A largely nonpolar surface of strands, helix and loops had to be covered without leaving its scattered polar groups unsatisfied. It belonged to a TrmB family transcriptional regulator from Halococcus hamelinensis, and the binder was a 79-residue miniprotein. All structures and binding outcomes here came from computation, not experiment.

Target sequence: MLEFIDETEDELVYMTVDELLTDTHLDHLERAAERGVDIHLAGISEAVQERIRERIPGLTVFETLWDWEKVSAGSVLLTDEQTALVSVLLPESGTSNGTEETAIWGSGEHNSLVVVLRAIFT

Starting binder, the initial lead: HDVYYTVDIFVKKDKTIIFIVYVHDKKGTVKPIIFIYDKNGKLLLERAEKGLTKKIIRHAYAFTKILANLLVKYMKRHQ

Predicted starting complex, target first:
Amino acid sequence: MLEFIDETEDELVYMTVDELLTDTHLDHLERAAERGVDIHLAGISEAVQERIRERIPGLTVFETLWDWEKVSAGSVLLTDEQTALVSVLLPESGTSNGTEETAIWGSGEHNSLVVVLRAIFT
Amino acid sequence: HDVYYTVDIFVKKDKTIIFIVYVHDKKGTVKPIIFIYDKNGKLLLERAEKGLTKKIIRHAYAFTKILANLLVKYMKRHQ
């Protein structure tokens, strides 16, 4: 996830939940904004949105029809209209510190994941 | 050392959603898992090739469940 954020040159569309949007993710998003990347963020609560606007004032927050609370905790990233990532957070064992993040990704304008996510976010 | 995943996604005329999740190991072996969802996001079929662990199948299912939920909502918006 963080590597894909760092490699973004033009536009980043990021849909996630409050629990997955850590301070480390915000650090990487802030640096992307400093590079001139257009950042579009969705899926987070209004309280977190207000906090993020203070930290990254050029960041766009958009509302989506999607309701992450009905599915497993996860995030969706579309970068530069050609790289797509879907990640999920699954418990590894008895502590939240052992939580495992795993991901599926694809790249290219004709990749099924990219095509679907571009359509959904248009 | 870990596996990685790719996916093909098909939406039929009746709005049935088919995912073919390809599991790639470090040896270059590719094993498919097929998930079929109805137009309302209900899982109709899950079929995994032999030799895949329950952990891998669970991860693939979690990806398709997220994507199916997104696609169902998208299709309802454009009906």
């Amino acid at each position: 996830m963080l590597e894909f954020i760092d490699e973004t040159e033009d536009e980043l569309v990021y849909m996630t939940v409050d629990e997955l949007l850590t301070d480390t993710h915000l650090d990487h998003l802030e640096r992307a904004a400093e590079r001139g990347v257009d950042i579009h963020l969705a899926g987070i609560s209004e309280a977190v949105q207000e906090r993020i606007r203070e930290r990254i004032p050029g960041l766009t927050v958009f509302e989506t029809l999607w309701d992450w609370e009905k599915v497993s905790a996860g995030s969706v990233l579309l970068t530069d209209e050609q790289t797509a990532l879907v990640s999920v957070l699954l418990p590894e064992s008895g502590t939240s510190n052992g939580t495992e993040e795993t991901a599926i990704w694809g790249s290219g304008e004709h990749n099924s994941l990219v095509v679907v996510l571009r359509a959904i976010f248009t | 050392h870990d596996v990685y995943y790719t996916v093909d996604i098909f939406v039929k005329k009746d709005k049935t959603i088919i995912f073919i999740v390809y599991v790639h190991d470090k040896k270059g072996t590719v094993k498919p898992i097929i998930f079929i969802y109805d137009k309302n996001g209900k899982l109709l079929l899950e079929r995994a090739e032999k030799g895949l662990t329950k952990k891998i199948i669970r991860h693939a299912y979690a990806f398709t469940k997220i994507l199916a939920n997104l696609l169902v909502k998208y299709m309802k918006r454009h009906q």

Replacements were made only in the binder, each candidate being built from and compared with the current lead.

With p.Phe63Leu + p.Lys73Asn, computed binding rose sharply. In the binder's helix, Leu63 kept the phenylalanine's contacts with target Val86, Val88, Thr102, Ala103 and Ile104 and added Ser87, while Asn73 stayed against target Trp66. Binder Arg58 gained a salt bridge to target Glu100, and binder His59 hydrogen bonds to Glu100 and Thr102. The smaller leucine may have seated the helix better, although neither replacement was tested alone. Both were carried forward.

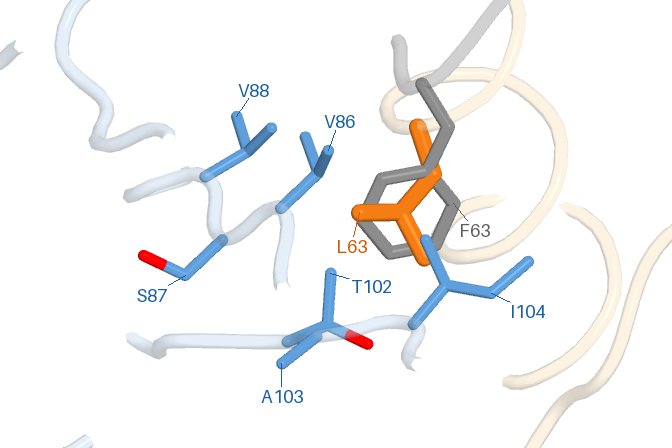
Binder p.Phe63Leu is shown with the old side chain gray, the new one orange, and target residues including Val86, Val88 and Ile104 blue. These views use one predicted model apiece and draw its polar contacts as dashes; some don't hold up in repeat predictions, and the text doesn't count them.

Predicted binding was far weaker for p.Asp8Tyr + p.Leu70Ile. Asp8, in the binder's first strand, had only grazed target Ser112, and helical Leu70 had rested against target Trp66. The complex could not be modelled reliably; isoleucine's branching near the backbone may have suited the helix poorly.

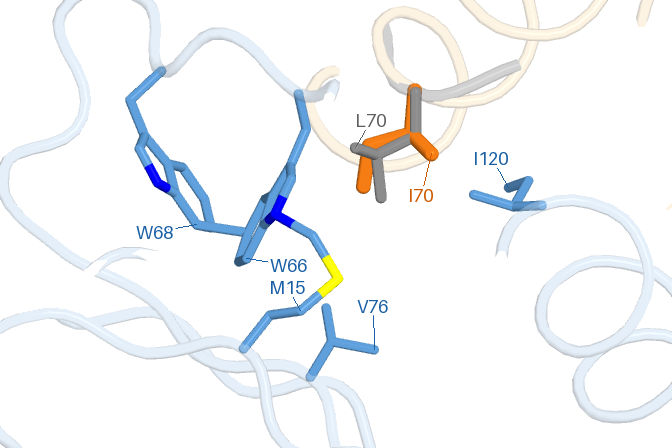
Binder p.Leu70Ile is shown near target Met15, Trp66 and Trp68.

The pair p.Lys55Phe + p.Leu70Tyr lowered computed binding steeply. Aromatic rings replaced a helical lysine that skirted target Glu100 and the leucine beside target Trp66. Crowding was possible, but no dependable arrangement emerged to show it.

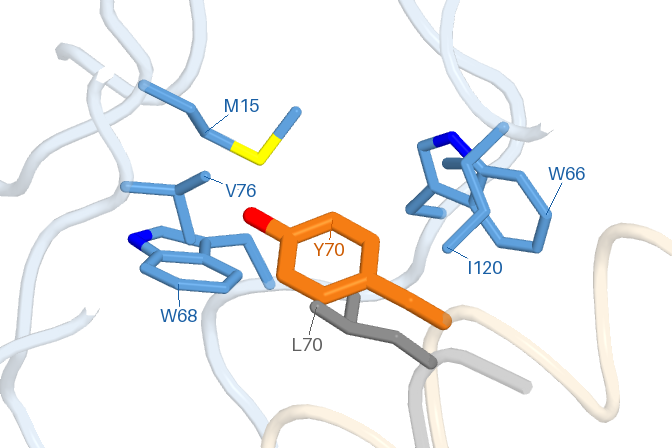
Binder p.Leu70Tyr is shown near target Trp66, Trp68 and Val76.

For p.His59Thr + p.Arg77Val, predicted binding was much weaker, and the binder's placement was uncertain. His59 had lain against target Leu90 and hydrogen-bonded to Glu100 and Thr102, a span probably beyond threonine. Valine also shortened the side chain that had reached target Leu65 from the helix's end.

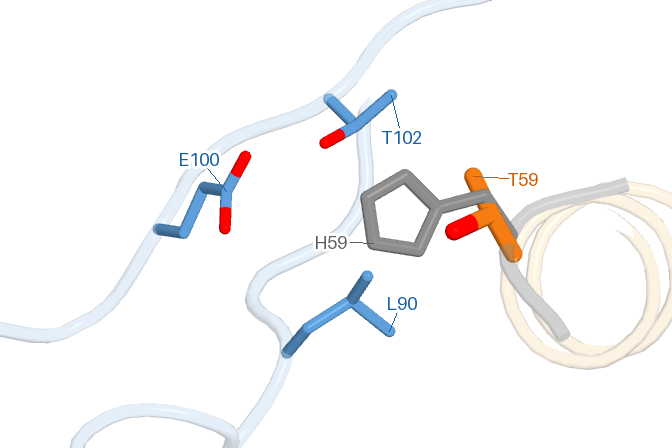
Binder p.His59Thr is shown with target Leu90, Glu100 and Thr102.

Computed binding fell heavily with p.Asp8Tyr + p.Leu63Tyr. No trustworthy complex was obtained. Tyrosine may have forced bulk and a hydroxyl into Leu63's seat between target Val88 and Ile104, though Tyr8, beside target Ser112, could also have been responsible.

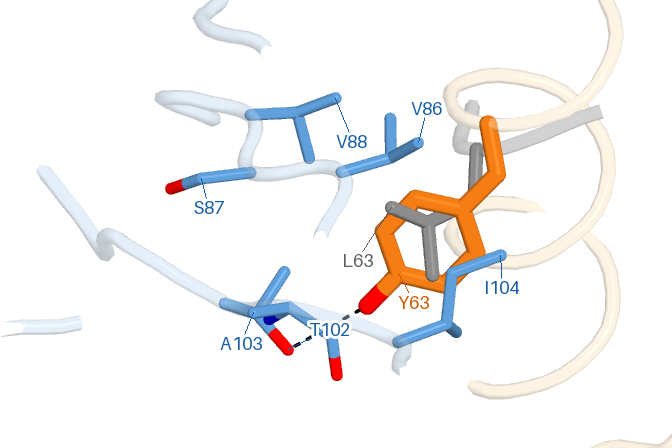
Binder p.Leu63Tyr is shown among target Val86, Val88, Thr102 and Ile104.

The candidate p.Ile66Leu + p.Leu71Phe had weaker predicted binding. Along the binder's helix, Leu66 retained target Trp68 and Val88 but lost Val71, while Phe71 added target Ile120 to Val116. The extra nonpolar contact apparently did not ensure a better fit.

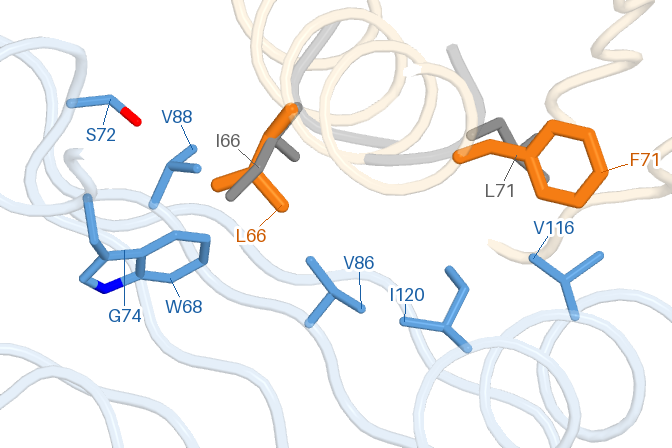
Binder p.Ile66Leu + p.Leu71Phe is shown with target Trp68, Val88, Val116 and Ile120.

After p.Val7Glu + p.Lys55Pro, computed binding went down. Glu7, in the first strand, kept target Ile104 and hydrogen-bonded to the backbone of Leu113, but brought a charge among nonpolar groups. Pro55 lost lysine's marginal contact with target Glu100 and may have disturbed the helix.

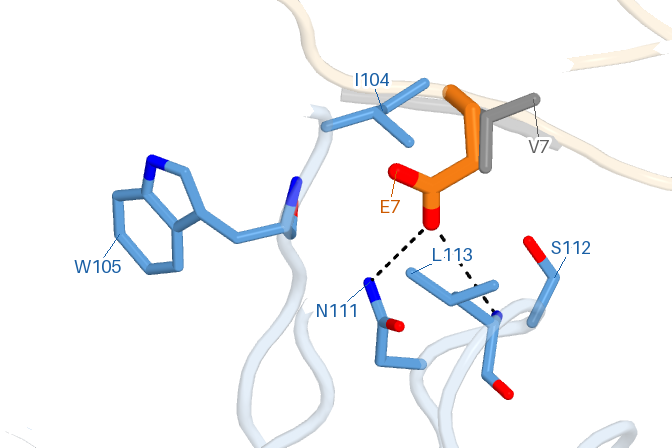
Binder p.Val7Glu is shown beside target Ile104, Ser112 and Leu113.

Weaker binding was also predicted for p.Asp8Ile + p.Arg77Gln. Ile8 still only brushed target Ser112, and Gln77 still met target Leu65. These contacts did not explain the decline.

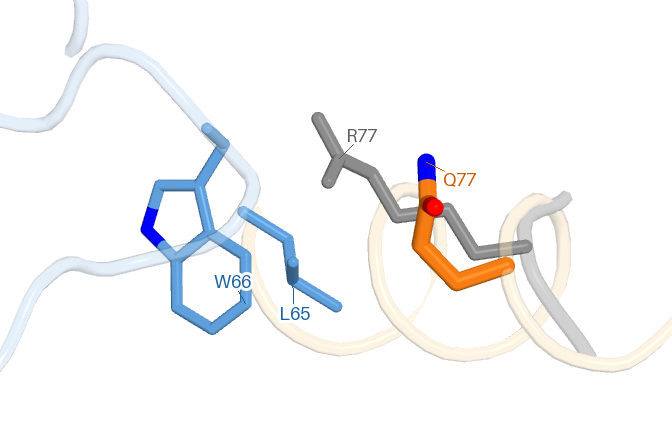
Binder p.Arg77Gln is shown beside target Leu65 and Trp66.

With p.Tyr5Phe + p.Tyr74Lys, computed binding dropped. Phe5 preserved the strand's contact with target Ile104. Helical Lys74 kept target Ile120 and hydrogen-bonded to the Thr122 backbone but lost Ala119, and binder Arg58 lost its salt bridge. A ring may have covered this nonpolar patch better than a charged chain.

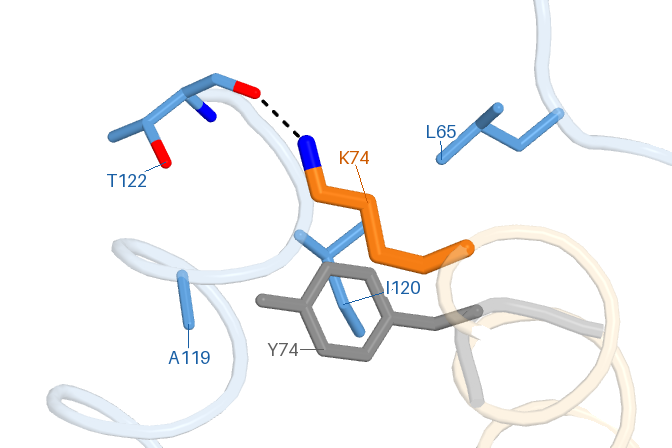
Binder p.Tyr74Lys is shown with target Ala119, Ile120 and Thr122.

Predicted binding was stronger for p.Ile66Tyr + p.Asn69Ser. Tyr66 kept target Trp68 and Val88 and, leaving Val71, extended to Gly74, Val76 and Val86. Ser69, a helical turn away, gave up asparagine's contact with target Val71. The ring plausibly filled space beside the target's glycine, although serine's share was unresolved. This became the current lead.

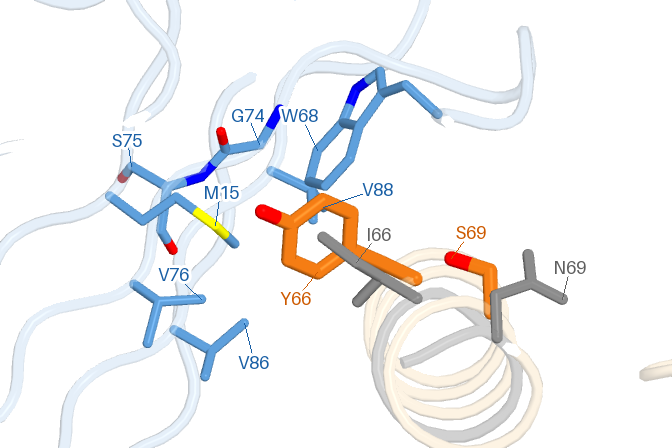
Binder p.Ile66Tyr + p.Asn69Ser is shown with target Trp68, Gly74, Val76, Val86 and Val88.

A large fall in computed binding followed p.Ala62Lys + p.Leu70Phe. Phe70 added target Met15 and Val76 to Trp66 and Trp68, and Lys62 remained against target Leu90. However, binder Arg58 lost its hold on target Leu90, the Pro91 backbone and Glu100, perhaps because added bulk shifted the helix.

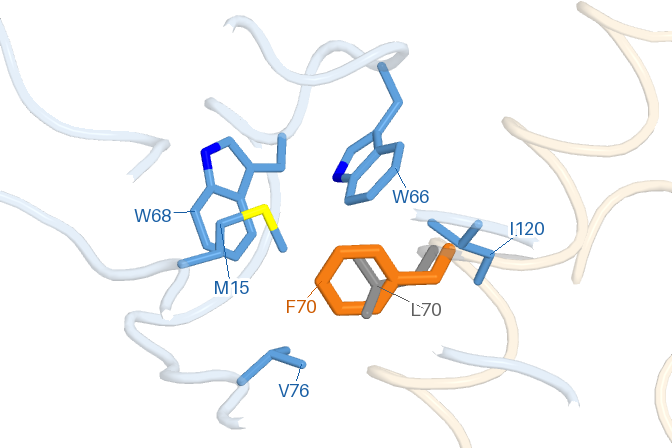
Binder p.Leu70Phe is shown with target Met15, Trp66, Trp68 and Val76.

The combination p.Leu63Arg + p.Tyr66Ile gave much weaker predicted binding, with no credible placement. Arginine put a charge where leucine had met target Val88 and Ile104, and isoleucine removed the ring that had reached Gly74 and Val76. Since earlier leads had tolerated Ile66, Arg63 was the likelier cause.

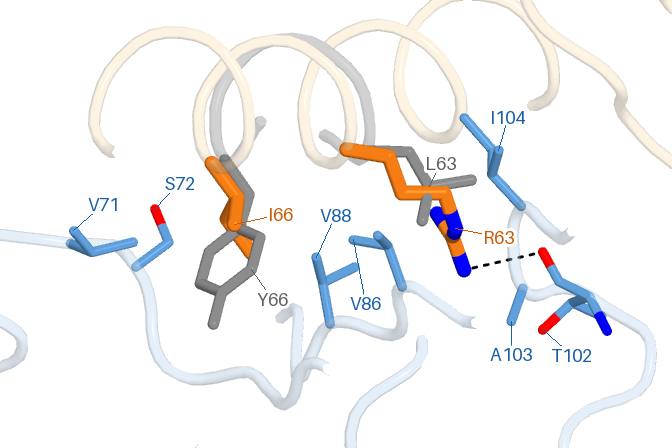
Binder p.Tyr66Ile + p.Leu63Arg is shown with target Val86, Val88, Thr102 and Ile104.

Computed binding went up with p.Val7Pro + p.Asp25Tyr. Pro7 touched target Ile104 and Leu113 as valine had, and position 25, in the binder's second strand, made no lasting target contact before or after. The contacts left the gain unexplained, though proline may have stiffened the backbone. Both replacements entered the current lead.

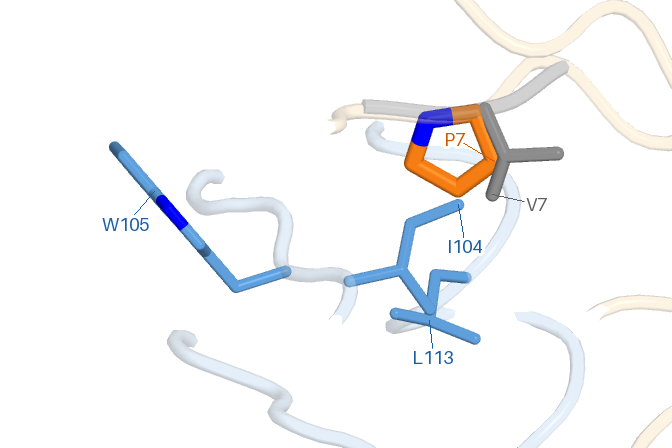
Binder p.Val7Pro is shown with target Ile104, Trp105 and Leu113.

Predicted binding was essentially unchanged by p.Asn73Phe + p.Arg77Leu. Phe73 added target Leu65 to Trp66, and Leu77 kept Leu65. Extra hydrophobicity at this end of the helix seemed to offer little, and the current lead was retained.

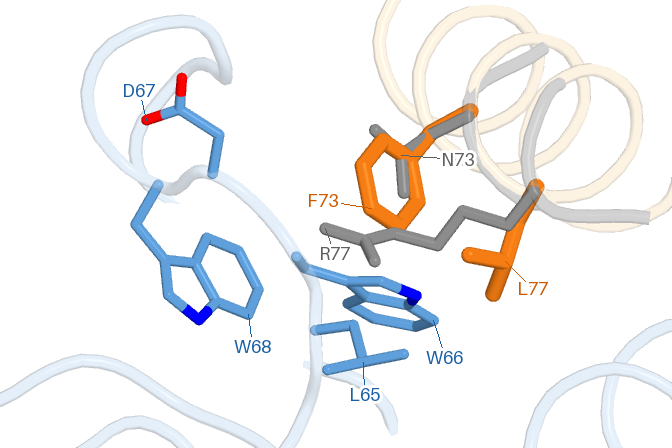
Binder p.Asn73Phe + p.Arg77Leu is shown beside target Leu65 and Trp66.

For p.Ala62Ile + p.Leu63Gly, computed binding went far down. Ile62 engaged target Val88, Leu90 and Thr102 more fully than alanine, but Gly63 retained only glancing contact with Thr102 and Ile104, probably leaving a cavity. New polar contacts formed elsewhere, while binder Arg58 lost target Leu90 and Pro91.

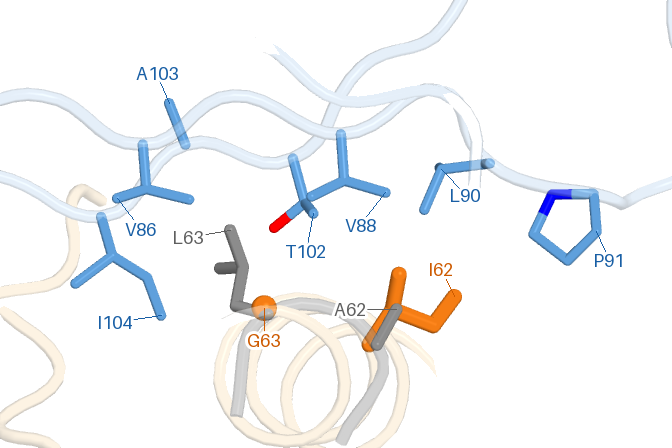
Binder p.Leu63Gly + p.Ala62Ile is shown with target Val88, Leu90, Thr102 and Ile104.

Far weaker binding was predicted for p.Ile9Thr + p.Ala62Leu. In the first strand, Thr9 kept the backbone hydrogen bond to target Ser112 and contact with Val116, but no longer nestled against Ser112 and Leu113. Leu62 merely skimmed target Val88, Leu90 and Pro91. Binder Arg58 again lost contacts, including its salt bridge, suggesting that larger residues at position 62 displaced it.

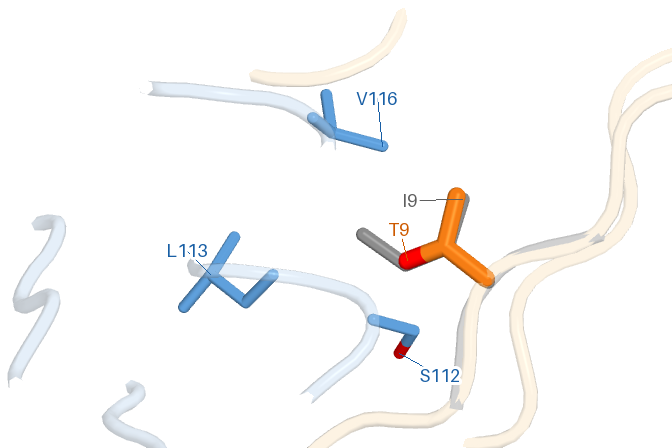
Binder p.Ile9Thr is shown with target Ser112, Leu113 and Val116.

The best design carried p.Val7Pro + p.Asp25Tyr + p.Phe63Leu + p.Ile66Tyr + p.Asn69Ser + p.Lys73Asn. Its interface was modelled with confidence, and its predicted binding was far stronger than that of the starting binder.

Final binder: HDVYYTPDIFVKKDKTIIFIVYVHYKKGTVKPIIFIYDKNGKLLLERAEKGLTKKIIRHAYALTKYLASLLVNYMKRHQ

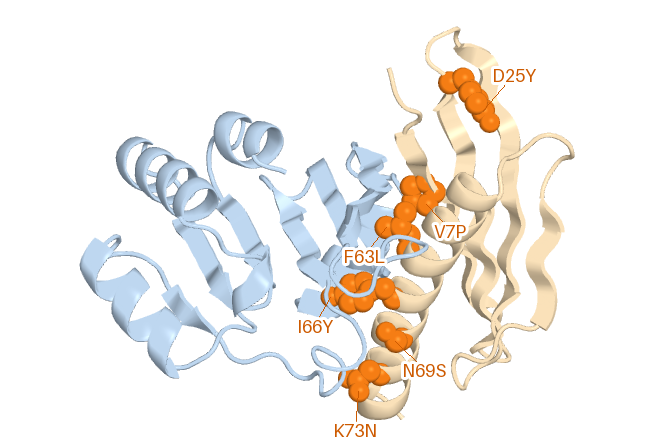
The final complex is shown with the target pale blue, the binder pale orange, and side chains that differ from the start as orange spheres.

The predictions favored a binder helix with fitted nonpolar side chains: Leu63 against target Val88 and Ile104, Tyr66 across target Gly74, Val76 and Val86, and Leu67, Leu70, Leu71 and Tyr74 covering target Leu113, Trp66, Val116 and Ile120, respectively. Binder Arg58 and His59 supplied polar partners for target Glu100 and Thr102, beside a small Ala62. In the binder's first strand, Tyr5, Pro7 and Ile9 covered target Ile104, Leu113 and Val116, with backbone hydrogen bonds to Trp105 and Ser112.

Although replacements were always paired, the predictions argued against enlarging binder position 62, placing aromatic, charged or glycine residues at 63, exchanging Leu70 for isoleucine or an aromatic, shortening His59 or Ile9, and introducing charge at 7 or 74. Added contacts were not favored when they came at the expense of those around target Glu100.